Engineer: The target is an Arc family DNA-binding protein from Acetobacter, possibly just one domain of it: MSESDSQFRIRLPSPLKAKVEKSAADNGRSLNSEIVIRLAREPTDNGKLMDFLREEAAELEAQIPGIKWELDQAHKRLGEMITTLTETDQPVTDDKIALLQTQTRFYRARLEEAESRLRRIRRVIEE

The starting minibinder is: MKKQLKKLWDLYESIKFDREIDFRLIDLFMRAVEILVDNGLKDSEELEETLNEIEEIIKEKPQ

Predicted starting complex, target first:
């Protein structure tokens, strides 16, 4: 460690410390050198990873409007069902209700997953 | 029209133009419709409980 280096103290969980110590030994380096090398790898060697993440974000951004549109259609169908119940003797069928419930749960889960993944990707890309 | 059906309709009308409706509300409205259809559009205790849950969520949201 050169005189220009700074020191700080961190706590590592024992399993992680053991893993890094093993990796350092396997690579013929001190624990300090192994940590420095691992931290130094991320900023400049991540160009292809960043390109991949940007492409994944763009795909999610393209998918989300369609998922939101399907949920908006489900909301409109729900309104039509309620209106039908108030205006006619012909109630909405159980099969139609069950299909709408299934579709809504499916697209809600897809939306929540897509938005969560997009937020996590954006956090990495935008630092 | 039955009391609970009218209440369901009034509650839906109060929120039907919101673009960002809470999905808990959508699920509960669908459940209310299912209960009504299963009971031949008659009032029931199960429907009353569902309507009360809808009202509570609507009251939580600022306008």

Where does it sit?

Analyst: Mainly on the target's helices from His75 to Arg108. Binder helix 1 lies against Ile82, Leu85 and Thr86, while helix 2 covers Leu78, Ile97, Leu100 and Thr104. All structures and outcomes here are computed predictions, not measurements.

Engineer: Binder Leu36, in helix 2, grazes target Leu85. How does Leu36Tyr fare against the starting design?

Analyst: About equally, by prediction. The ring packs on Leu85, and binder Leu41 reaches target Pro91, but these contacts apparently add little. The start remains our working design.

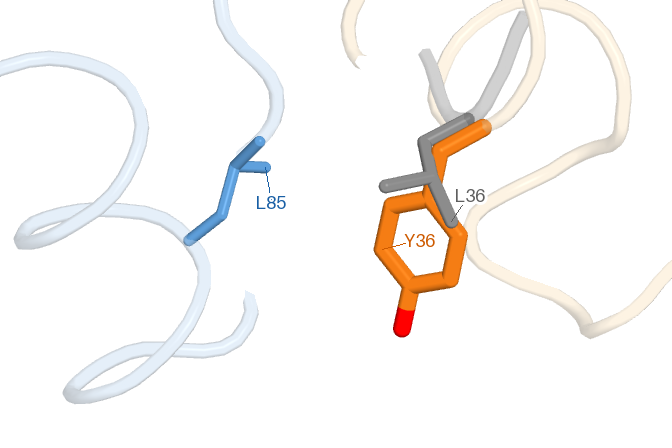
Leu36Tyr beside Leu85, with the old side chain gray, the new one orange and target residues blue. Each close-up shows one of several predicted models, with close polar atoms joined by dashes; only those that persist from model to model count as bonds in the text.

Engineer: Binder Glu34 rests on target Ile97 and hydrogen-bonds to Gln101. What happens with Glu34Tyr?

Analyst: Predicted binding is roughly unchanged, so we leave it. Tyrosine keeps the Ile97 contact without the hydrogen bond, suggesting that bond is dispensable.

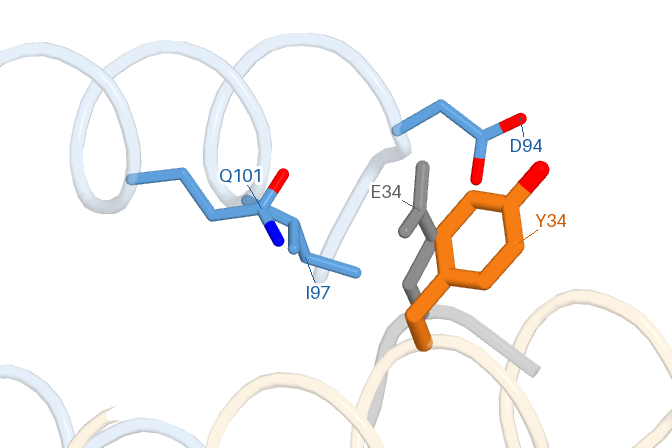
Glu34Tyr with target Asp94, Ile97 and Gln101.

Engineer: Met1, at the binder's tip, touches target Thr86. Should I expect Met1Tyr to boost binding?

Analyst: No, expect no change. Tyrosine finds no lasting contact, so this probably flexible end seems to contribute little. Met1 stays.

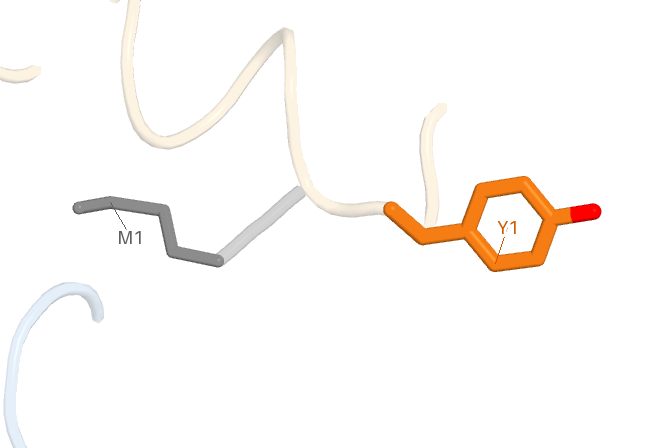
Met1Tyr, with the old binder laid onto the new pose and no target residue near enough to draw.

Engineer: In binder helix 2, Ile26 brushes target Leu78 and Thr104, and Leu36 brushes Leu85. Does Ile26Val/Leu36Glu outperform the working design?

Analyst: No, it is predicted to underperform and has no reliable placement. Valine may leave a gap, or glutamate may put a charge in greasy surroundings; the pair can't separate these.

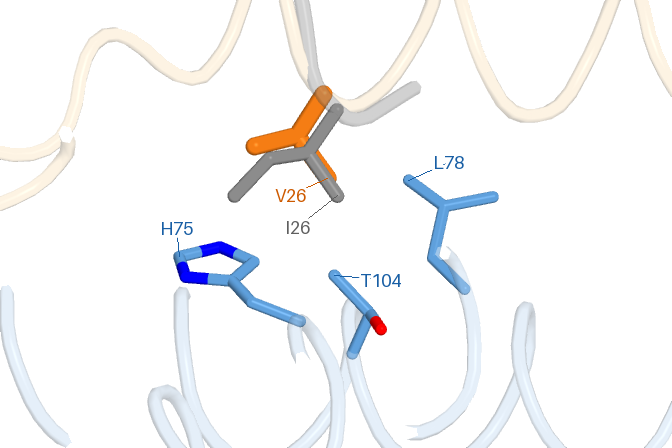
Ile26Val with target His75, Leu78 and Thr104.

Engineer: Back to binder Glu34, against target Ile97 and Gln101. How does Glu34Asn compare?

Analyst: It comes out about level in the prediction and isn't kept. Asparagine also touches Ile97 without bonding to Gln101, so neither the charge nor that bond looks essential.

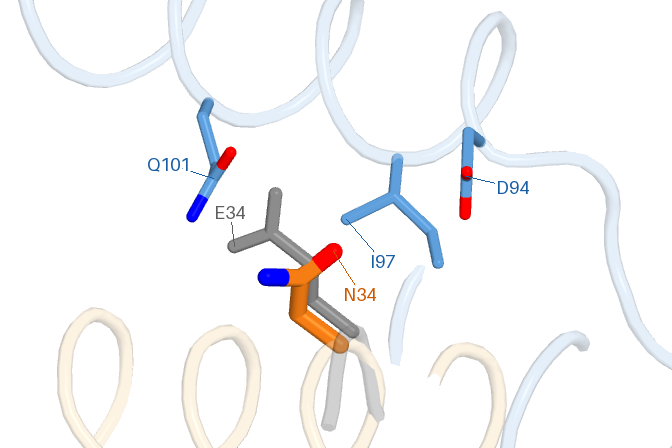
Glu34Asn with target Asp94, Ile97 and Gln101.

Engineer: What happens if binder Leu36, at the edge of target Leu85, gets Leu36Met?

Analyst: Nothing much to modelled binding. Methionine, similarly greasy, skims Leu85 just as lightly, and binder Ile21 loses its packing on target His75. The working design stands.

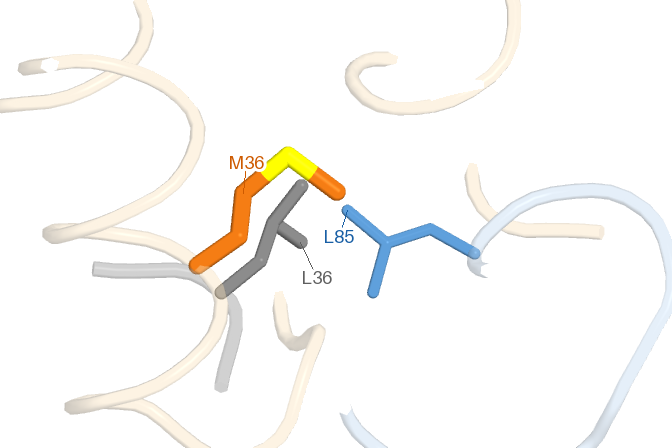
Leu36Met beside target Leu85.

Engineer: In binder helix 1, Leu5 contacts target Leu85 and Thr86, and Trp9 contacts Ile82 and Thr86. Should I expect a boost from Leu5Phe/Trp9Tyr?

Analyst: No, expect a decline, with no dependable pose. Reshaping side chains a turn apart may spoil how the helix seats, though either could be responsible.

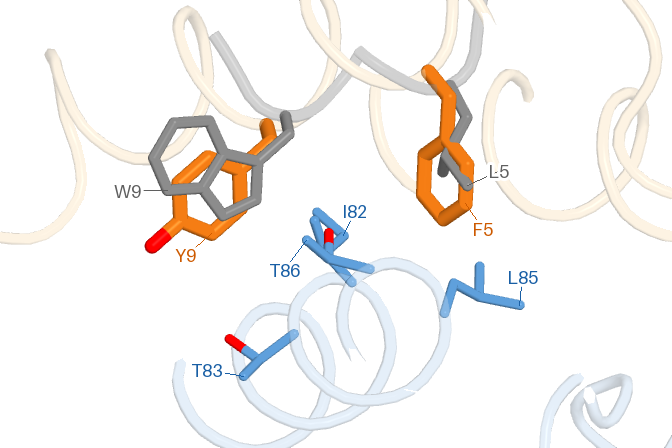
Leu5Phe/Trp9Tyr with target Ile82, Thr83, Leu85 and Thr86.

Engineer: Binder Phe23, early in helix 2, lies on target Leu71 and Arg108, while Leu36 grazes Leu85. Does Phe23Ile/Leu36Phe beat the working design?

Analyst: No, its predicted binding is poorer and its position uncertain. Since 36 tolerates tyrosine, I suspect the branched, nonpolar isoleucine beside Arg108, but it isn't tested alone.

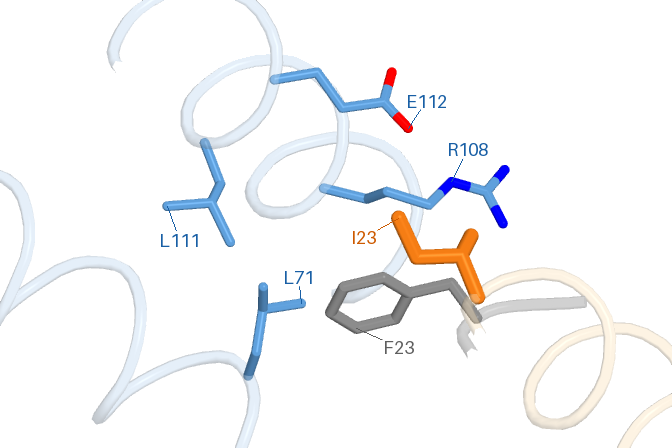
Phe23Ile with target Leu71, Arg108, Leu111 and Glu112.

Engineer: Binder Tyr12, in helix 1, hydrogen-bonds to the backbone of target His75 and packs on His75, Leu78, Gly79 and Ile82. How does Tyr12Met fare?

Analyst: Worse, by prediction, and no convincing pose emerges. Glycine leaves a flat patch on the target helix, which a ring probably covers better than a flexible chain. The hydroxyl goes too.

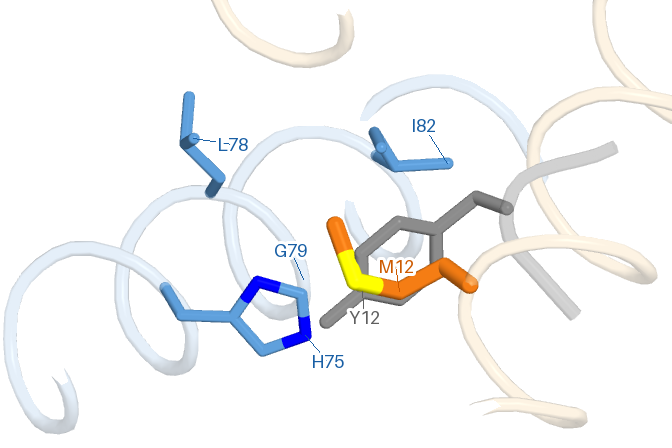
Tyr12Met with target His75, Leu78, Gly79 and Ile82.

Engineer: Binder Met1 touches target Thr86, and Val33 in helix 2 nestles among Ile82, Leu85 and Ile97. What happens with Met1Phe/Val33Gly?

Analyst: Computed binding gets far weaker, without a trustworthy pose. Position 1 accepts tyrosine, so glycine is the likelier culprit: it empties a hydrophobic contact and tends to destabilize helices.

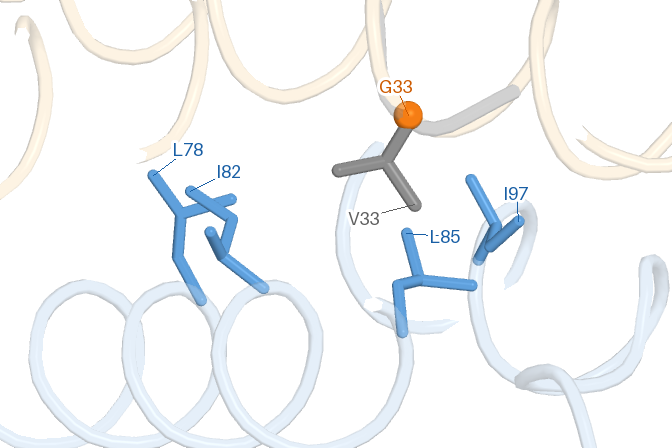
Val33Gly, laid onto the earlier design's pose, with target Leu78, Ile82, Leu85 and Ile97.

Engineer: Binder Leu5 meets target Leu85 and Thr86, and Met30 in helix 2 meets Leu78, Leu100, Gln101 and Thr104. Should I expect Leu5Ile/Met30Phe to help?

Analyst: Yes, a boost is likely, and this becomes the working design. Ile5 keeps Thr86, while Phe30 retains methionine's partners. Binder Leu8 gains target Ile82, and binder Phe17 replaces Tyr12 in packing on His75. A rigid ring may fill the hollow at 30 better, though the mutations share the credit.

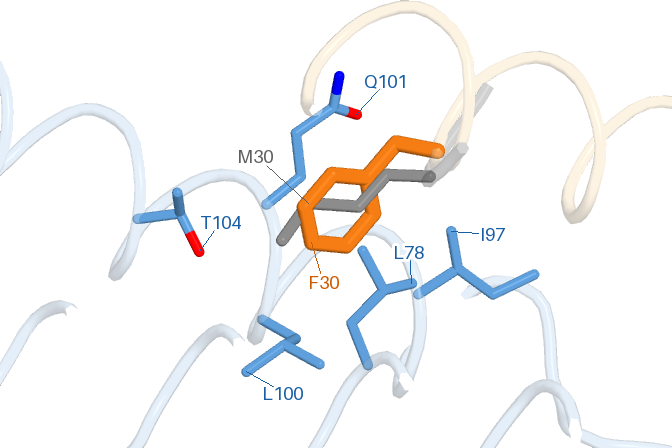
Met30Phe with target Leu78, Ile97, Leu100, Gln101 and Thr104.

Engineer: Binder Phe23 packs on target Leu71 and Arg108, its backbone hydrogen-bonding to the latter. Does Phe23Asn outperform the working design?

Analyst: Yes, by a large predicted margin, so we carry it forward. Asn23 gives up Leu71 but packs on and hydrogen-bonds to Arg108, and binder Phe29 gains target Ile82. A small polar amide plausibly suits this charged neighbor better than a bulky ring.

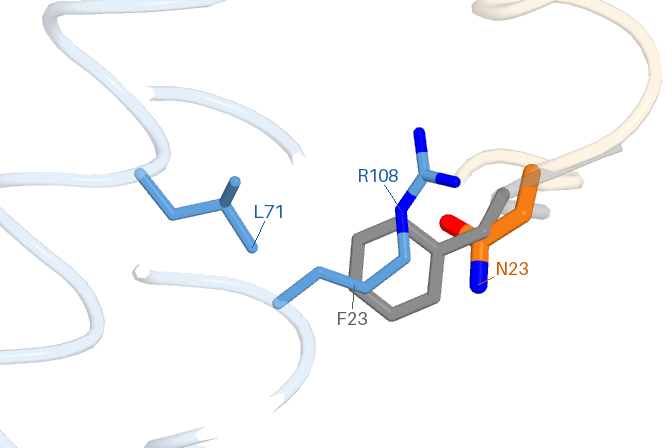
Phe23Asn with target Leu71 and Arg108.

Engineer: The binder's loop residue Phe17 now has no persistent contact, Asn23 holds target Arg108, Phe29 rests on Ile82, and Leu36 skims Leu85. How does Phe17Tyr/Asn23Tyr/Phe29Asp/Leu36Ile fare?

Analyst: Far worse in the prediction, with no settled placement. Restoring a ring at 23 and putting a charge near Ile82 are both plausible causes, but neither is isolated.

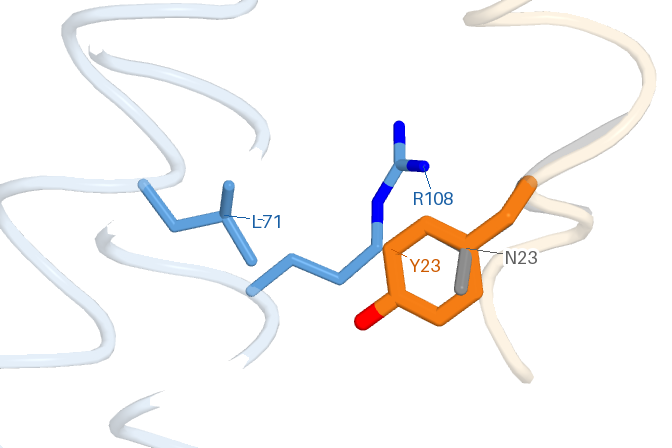
Asn23Tyr, laid onto the earlier design's pose, with target Leu71 and Arg108.

Engineer: In the binder's loops, Arg19 has no stable partner, Ile21 brushes target His75, and Leu41 brushes Leu85. Val37, in helix 2, contacts Val92 and Ile97. What happens with Arg19Val/Ile21Met/Val37Ala/Leu41Ile?

Analyst: Predicted binding hardly moves, so none is kept. Val19 grazes Arg108, and the Met21 backbone hydrogen-bonds to it as Asn23 lets go. Ala37 shifts to Leu85, and Ile41 packs on Leu85 and Thr86. Gains and losses may simply cancel.

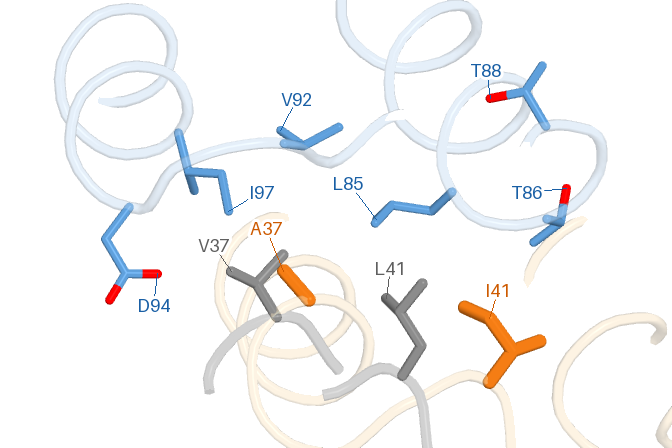
Val37Ala/Leu41Ile with target Leu85, Thr86, Val92 and Ile97.

Engineer: Binder Tyr12 bonds to the target's His75 backbone and covers Gly79 and Ile82, while Asn23 bonds to Arg108. Should I expect a boost from Tyr12Phe/Asn23Phe?

Analyst: No, expect a decline. Phe12 loses the hydrogen bond but covers Leu78, Gly79 and Ile82. Phe23 packs on Arg108 and bonds to it through the backbone. Binder Asp27 gains a salt bridge to target Arg105, while binder Ile26 and Phe29 lose packing. Undoing the favorable Phe23Asn is the likelier cause.

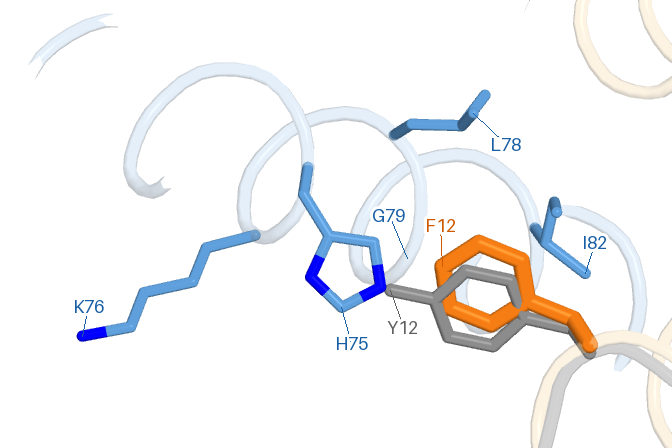
Tyr12Phe with target His75, Leu78, Gly79 and Ile82.

Engineer: Binder Trp9 packs on target Ile82 and Thr86 and hydrogen-bonds to Thr83. Tyr12 still contacts His75, Gly79 and Ile82, while Glu34 and Leu36 only graze Ile97 and Leu85, respectively. Does Trp9Arg/Tyr12Phe/Glu34Phe/Leu36Tyr outperform the working design?

Analyst: Yes, it is predicted to, and we adopt it. Arg9 keeps Ile82 and Thr86 and forms a salt bridge with Glu87. Phe12 covers Leu78, Gly79 and Ile82; Phe34 lies on Asp94, Ile97 and Ala98; Tyr36 packs on Leu85. Binder Lys2 gains backbone hydrogen bonds to target Leu85 and Thr88 and a salt bridge to Asp89, though binder Ile26, Phe29 and Val33 shed some packing. Charge pairing and broader coverage may both help, but no mutation can be singled out.

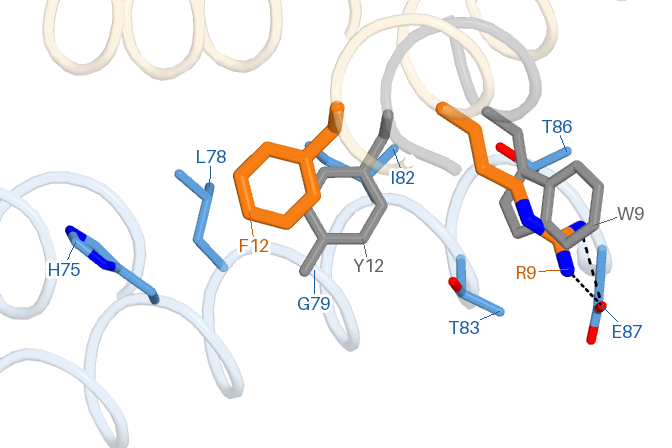
Tyr12Phe and Trp9Arg with target Leu78, Gly79, Ile82, Thr86 and Glu87.

Engineer: Which design is best overall?

Analyst: That last one, carrying Leu5Ile/Trp9Arg/Tyr12Phe/Phe23Asn/Met30Phe/Glu34Phe/Leu36Tyr. Its predicted binding is far better than the start's, and its interface is confidently modelled.

Its sequence is: MKKQIKKLRDLFESIKFDREIDNRLIDLFFRAVFIYVDNGLKDSEELEETLNEIEEIIKEKPQ

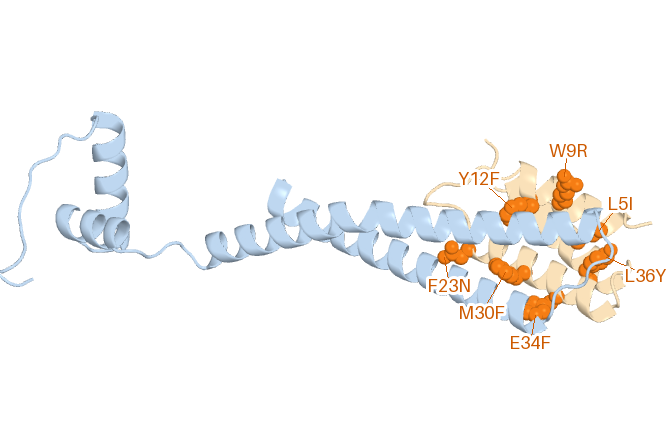
The final complex, target pale blue and binder pale orange, with side chains that differ from the start as orange spheres.

Engineer: So what does this target want from a binder?

Analyst: The predictions favor a hydrophobic center with polar partners at its edges. On the binder, that means a ring at 12 over target Gly79, phenylalanine at 30 against Leu78 and Leu100, and aliphatic side chains at 5 and 33 along Ile82, Leu85, Thr86 and Ile97. Asparagine at 23 is the clearest single gain, and in the final model it hydrogen-bonds to target Arg108 and Glu112.

Binder Lys2 and Arg9 complement target Asp89 and Glu87, and binder Asp27 pairs with Arg105. Rings at 34 and 36 fit, although tyrosine alone at either changes little.

The predictions argue against methionine at 12 and bulky rings at 23. Less certainly, since they come in combinations, avoid glycine at 33 and acidic residues at 29 or 36, beside the target's hydrophobic patch.